# Substitutions in a minibinder against a halobacterial N-acetyltransferase

The target was an N-acetyltransferase from Halobacteria.

Target sequence: MTDSPPSERTTEPTGSIRDADPEDCPALLAIGTALDRQNPELLSVLGGGAGTVLVSEGPDGPAGYLAAVPCGEVVHVAEVAVAPDRRREGRATDLLVTLARRTDADRIRLAVAPDNGPALACYRSVGFSVVGRDDDYFEGEPALIVERSADPGGPDP

Starting minibinder: SFNDGMEEVFKSLDDLAEFRKRLQEKVERLKKRKESFGKESRIEMLEAVIKMIEEILRENGYPV

Modelled complex:
């Protein structure tokens, strides 16, 4: 269902963030081919069970997704991907903020390559900070571990 | 059909079992590594995914 947009929208519609349906799977797999380390099985495992798969809805269907694993006080973002032609529209931000609002966990954690400046800048803009480093996270390649509180009250400066 | 995604999962139970095995091997490798930031939390996350897979396999009558 599509609602009428505001009469003076000058940016892409900030379509709703919703839970994934099984019918989304081919589209989400296609979006995730941009990830170096997509795990195709993970989408069906998390979507069918206690995990979370969120979809950023675009004008032509799914435009991004986030797959998360709740684990006690931490929810781990295992995958977050936005279709290449839908980037810089705030979709990753919307996915992460939605996860923060929904999760029962205290903190949200993810790993990012240290040389991925654009991803780091995005995560910092939504309140993540670097809390650690693992030199062999990505099969011999390093990762920065970034984390934020799930509390929507915003990040500390 | 509406249930086509479910039929694919049933026919993919061997794939899920293989994914579980890969995750178990990763957990074992991580347990043998030197201490690093977030090692226990990462192991706990992988074990949570393993348990979700096990539940799916059990619910579908697949040996776990």
């Amino acid at each position: 269902m599509t609602d009428s947009p505001p009469s003076e929208r000058t940016t892409e519609p900030t379509g709703s963030i919703r839970d994934a349906d099984p019918e989304d799977c081919p589209a989400l797999l296609a979006i995730g081919t941009a990830l170096d380390r997509q795990n195709p099985e993970l989408l069906s495992v998390l979507g069918g069970g206690a995990g979370t798969v969120l979809v950023s809805e675009g004008p032509d269907g799914p435009a991004g997704y986030l797959a998360a694993v709740p684990c006690g006080e931490v929810v781990h973002v295992a995958e977050v991907a936005v279709a290449p032609d839908r980037r810089r529209e705030g979709r990753a931000t919307d996915l992460l903020v939605t996860l923060a609002r929904r999760t029962d966990a205290d903190r949200i954690r993810l790993a990012v390559a240290p040389d991925n400046g654009p991803a780091l800048a995005c995560y910092r803009s939504v309140g993540f900070s670097v809390v650690g480093r693992d030199d062999d996270y990505f099969e011999g390649e390093p990762a920065l571990i970034v984390e934020r509180s799930a509390d929507p009250g915003g990040p500390d400066p | 059909s509406f249930n086509d995604g479910m039929e694919e999962v049933f026919k993919s139970l061997d794939d899920l079992a293989e994914f579980r095995k890969r995750l178990q091997e990763k957990v074992e490798r991580l347990k043998k590594r030197k201490e690093s930031f977030g090692k226990e939390s990462r192991i706990e996350m992988l074990e949570a995914v393993i348990k979700m897979i096990e539940e799916i396999l059990r619910e579908n009558g697949y040996p776990v």

All structures and binding changes described here were predicted by computation, not observed in experiments.

## F2I

The binder's F2 sat in a loop without steady target contact. Predicted affinity with F2I was unaltered. Isoleucine found no lasting partner either, and the starting sequence remained the working design.

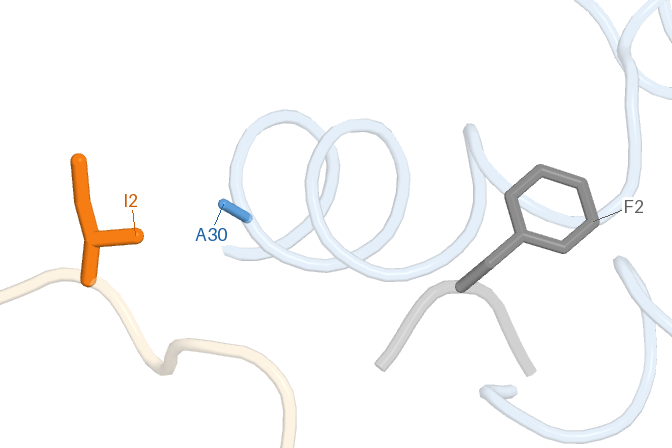
F2I near target A30, with the old binder laid onto the new pose (old side chain gray, new one orange, target residues blue). Throughout, dashed lines are the polar contacts of just the one model drawn; the description keeps to bonds found in a majority of the models.

## M52T

M52, in the binder's second helix, lay against target V45, L46 and A50. The M52T candidate was probably a weaker binder than the working design and was dropped. Threonine reached only V45 and A50, and binder I56 lost touch with V45. A small, polar side chain likely covered this hydrophobic patch less well.

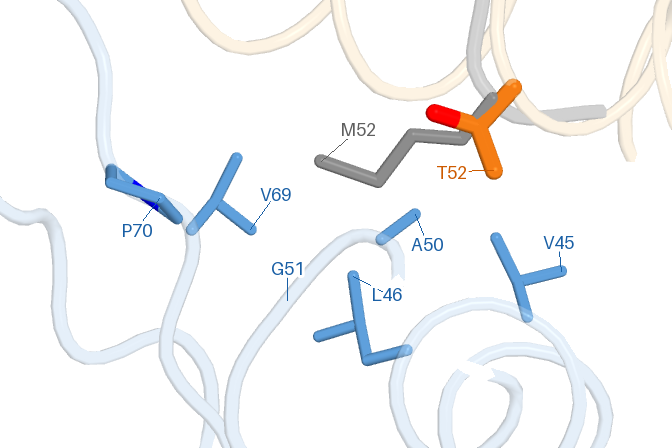
M52T with target V45, L46, A50 and nearby residues.

## L16Q, F19Y, F37L and E44D

In the first helix, L16 touched target E41, and F19 touched N39, E41 and L42. In the second, F37 covered target V131, G132 and I145, while E44 grazed C71. Computationally, this candidate bound far less favorably than the working design and was discarded. It had no reliable docked position, so no single substitution could be blamed.

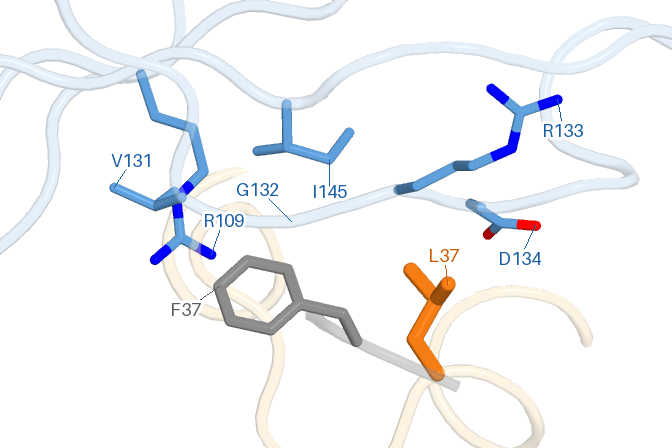
F37L near target V131, G132 and I145, with the variant laid onto the earlier design's pose.

## F19R, R33K, F37T and I53M

Besides the two phenylalanines, this candidate changed loop residue R33, which formed a salt bridge with target D134 and a hydrogen bond to the D136 backbone, and I53, which rested on target V45. The predicted verdict was unfavorable, and none of the substitutions was kept.

The binder shifted. K33 paired with target D136 and M53 stayed on V45, but R19 and T37 only brushed the target, and salt bridges from binder R22 and R42 disappeared. Losing both aromatic surfaces may have contributed.

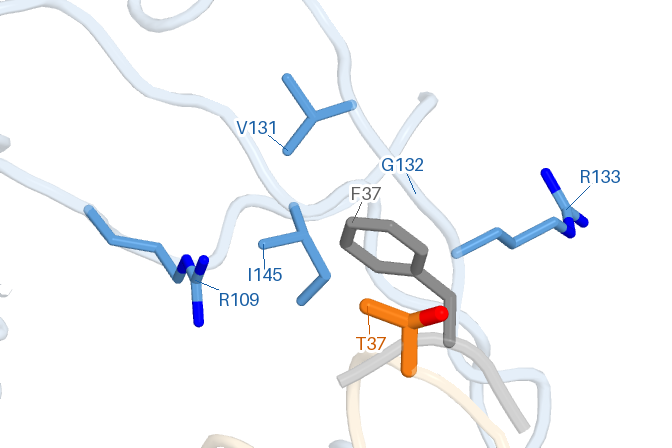
F37T with target V131, G132, R133 and I145.

## R22K

R22, in the first helix, formed a salt bridge with target E41. R22K seemed binding-neutral in the model and was not adopted. Lysine made no steady contact, suggesting that the bridge contributed little.

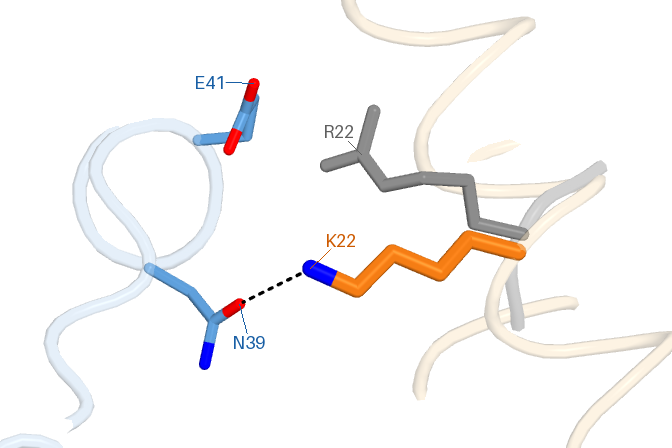
R22K beside target N39 and E41.

## I53L

I53 leaned on target V45 from the second helix. Predicted affinity with I53L was essentially unchanged, so isoleucine stayed. Leucine, similarly sized and hydrophobic, made the same contact.

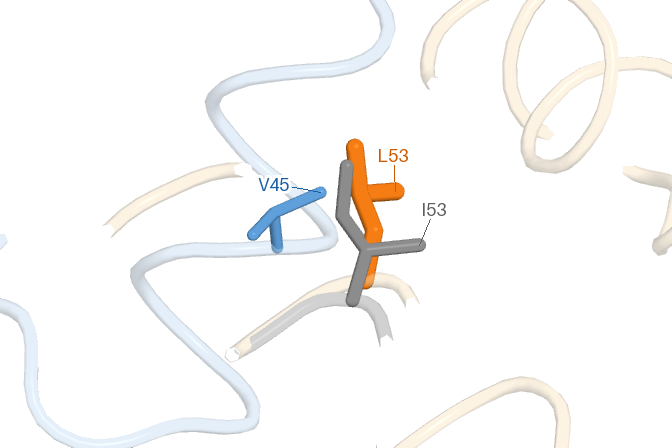
I53L beside target V45.

## L16I, F37Y, E44L and M52R

These substitutions replaced the binder residues touching target E41 (L16), the V131 patch (F37), the edge of C71 (E44) and the V45 patch (M52). The candidate was probably about as good a binder as the working design, which stayed in place.

In a shifted pose, Y37 preserved the ring's packing and added hydrogen bonds to target R109 and E147. R52 touched target A50 and hydrogen-bonded to the G49 backbone, L44 still grazed C71, and I16 lost steady contact. Gains and losses may have cancelled.

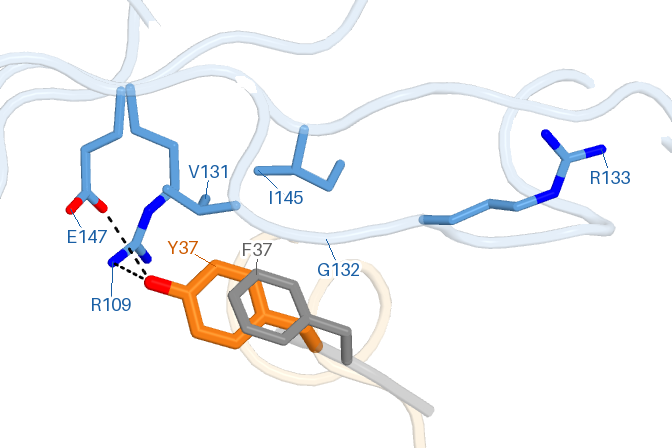
F37Y with target R109, V131, G132, I145 and E147.

## M45R

M45, in the second helix, nestled against target V69 and H76. Computationally, M45R bound far less favorably and was rejected. No dependable pose emerged. A likely explanation was the cost of burying a charge where methionine had supplied flexible, nonpolar packing.

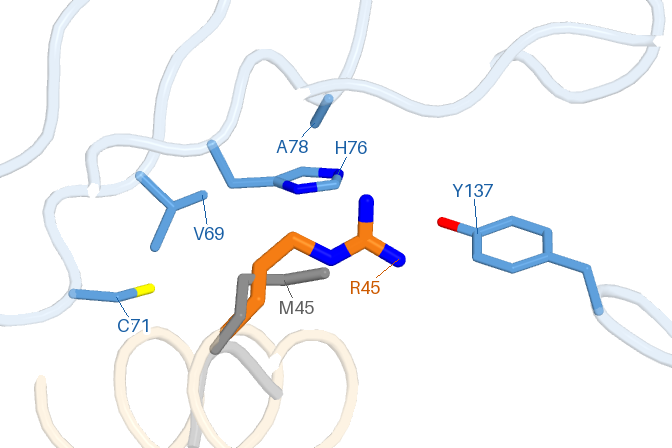
M45R with target V69, H76 and their neighbors.

## A48Y

A48, also in the second helix, only skimmed target V69 and P70. The modelled verdict on A48Y was neutral, and it was not carried forward. Tyrosine packed against target A50, V69 and P70 and hydrogen-bonded to the A50 backbone. However, binder M52 lost its contacts with V45 and L46, perhaps offsetting the gain.

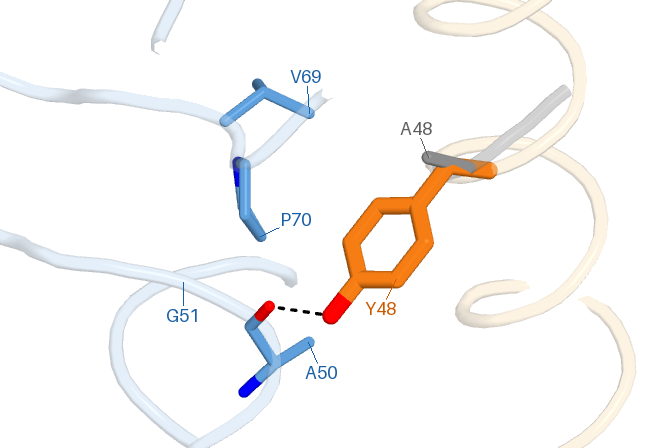
A48Y with target A50, G51, V69 and P70.

## I53Q

This candidate put a polar amide in place of I53, which contacted target V45. I53Q seemed to help predicted binding and became the working design.

Glutamine still touched V45, so the local contact did not explain the gain. The pose shifted, bringing binder M6 onto target S44 and binder V9 onto P40 and E41, while a few contacts elsewhere were lost. The benefit may have come from this engagement of the N-terminal loop.

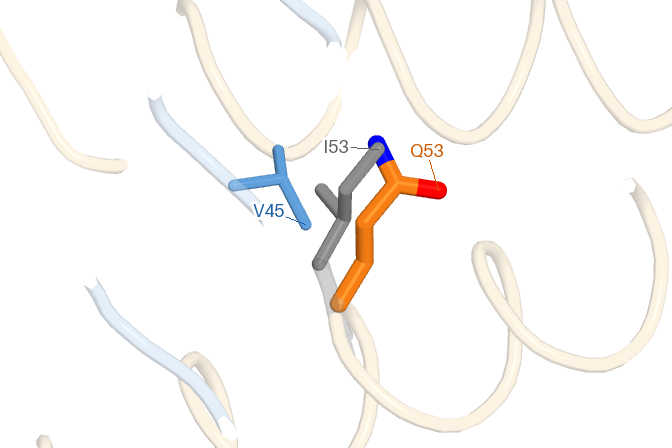
I53Q beside target V45.

## E8Y

E8, in that loop, touched target P26. Predicted affinity improved with E8Y, which joined I53Q in the working design. Tyrosine covered both C25 and P26 on a target helix. Aromatic rings often pack well against proline, and removing a negative charge may also have suited this acidic target.

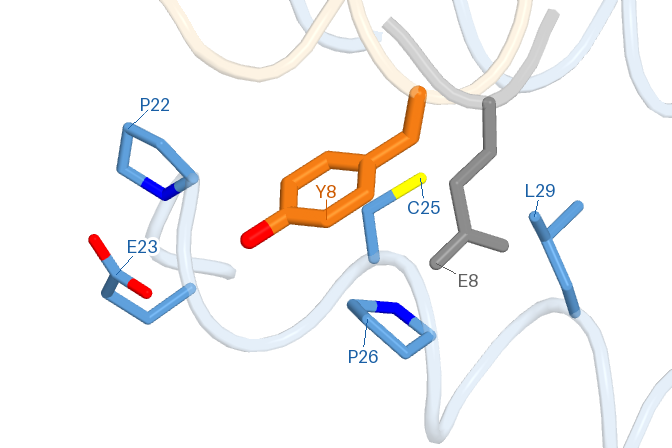
E8Y with target C25, P26 and surrounding residues.

## Y8W, F10K, R33Y and Q53K

Y8 lay on target C25 and P26, and its loop neighbor F10 on E41, S44 and V45. R33 now engaged target D136, and Q53 touched V45. This candidate was probably a much weaker binder than the working design and was set aside. Its placement was too uncertain to interpret, though trading F10's ring for a charge was one plausible cause.

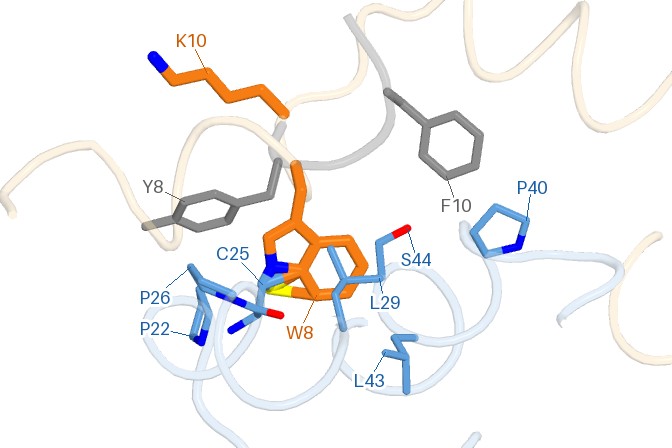
Y8W and F10K near target C25, P26, P40 and S44.

## S1T, V9R, F19R and K39W

S1 had no steady partner. V9 contacted target L29, P40, E41 and S44, while F19 contacted E41, L42 and V45. K39, in the second helix, hydrogen-bonded through its backbone to target D134. Computationally, the candidate bound far less favorably, leaving the working design unchanged.

T1 remained free and W39 kept the backbone bond. R9 moved to target S44, G47 and G48, R19 retained only E41, and binder M6 and F10 lost contacts. The two arginines may have disrupted hydrophobic packing, though neither was tested alone.

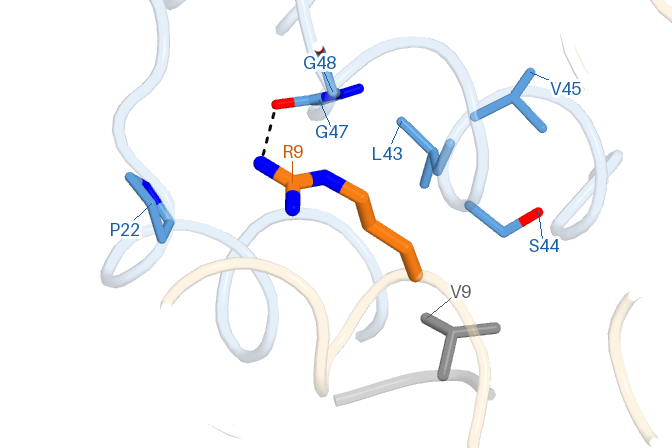
V9R near target S44, G47 and G48, with the old binder laid onto the new pose.

## F19R, F37M, G38N and K39Y

F19 sat on target E41, L42 and V45, and F37 now on R109, V131 and I145. G38 lightly touched the target around D134, where K39 made its backbone bond. The predicted verdict was strongly unfavorable, and the candidate was dropped. No trustworthy pose was found. As in earlier candidates, replacing both phenylalanines accompanied a loss, without proving the cause.

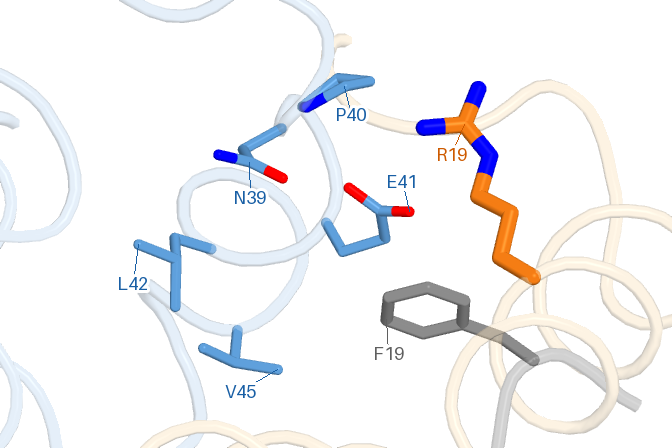
F19R with target E41, L42, V45 and their neighbors.

## D4E, R42Q, M52I and Q53I

Loop residue D4 touched target P22. In the second helix, R42 packed against target Y137 and hydrogen-bonded to its backbone, M52 spanned L46, A50, G51, V69 and P70, and Q53 met V45. The set seemed to help predicted binding and was carried forward, restoring the original isoleucine at 53.

E4 stayed on target P22, and Q42 kept the Y137 packing without the hydrogen bond. I52 settled on V45, G49 and A50, with I53 also on V45. The paired isoleucines may have fitted this nonpolar surface well, but no substitution could be credited individually.

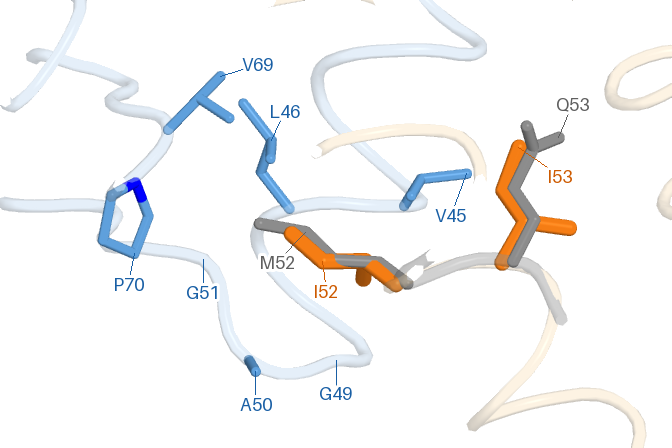
M52I and Q53I with target V45, G49, A50 and nearby residues.

## Q42H

Q42 rested against target Y137. Predicted affinity with Q42H was about the same, so glutamine stayed. Histidine packed against the same ring, apparently serving equally well.

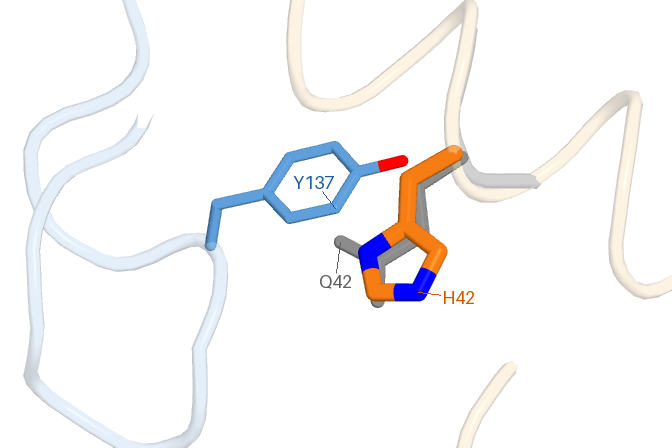
Q42H beside target Y137.

## M6W

M6, in the N-terminal loop, contacted target V45 and G48. The M6W candidate was probably the weaker binder and was not kept. Tryptophan spread across target A20, D21, P22, C25, G47 and G48 and hydrogen-bonded to S44 and G47. Yet binder N3 lost its bond to the G48 backbone, and E4 left P22. The bulky ring may have displaced its neighbors.

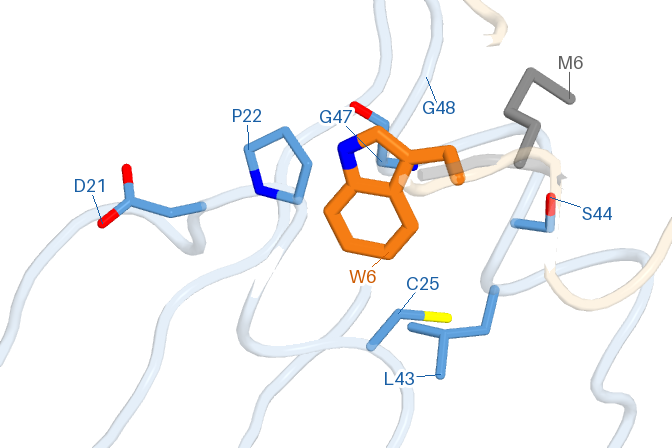
M6W with target P22, C25, S44, G47 and G48.

## What this target wants from a binder

The best design differed from the start by D4E, E8Y, R42Q and M52I. It was predicted to bind far better, with a confidently modelled interface.

Final minibinder: SFNEGMEYVFKSLDDLAEFRKRLQEKVERLKKRKESFGKESQIEMLEAVIKIIEEILRENGYPV

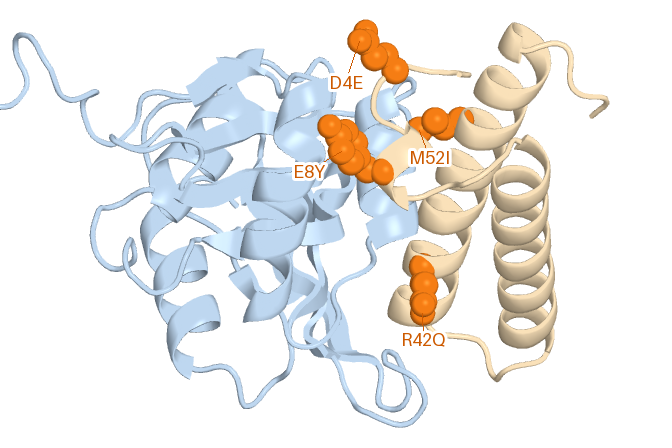
The final complex, with the target pale blue, the binder pale orange and side chains that differ from the start as orange spheres.

The predictions favored an N-terminal loop lying along the target's helices, with tyrosine at 8 over C25 and P26, methionine at 6, and nonpolar V9 and F10 near target S44. In the binder's helices, they favored M45 against target V69 and H76, and hydrophobic bulk at 52 near target V45 and A50. Candidates with several substitutions also pointed, less directly, to keeping F19 on target L42 and an aromatic ring at 37 over V131 and I145.

Binder positions 2, 22, 42 and 53 allowed some variety. The predictions argued against arginine at 45, threonine at 52, tryptophan at 6 and, more tentatively, positive charges at 9, 10 and 19. Larger rings that gained contacts at their neighbors' expense brought no predicted benefit.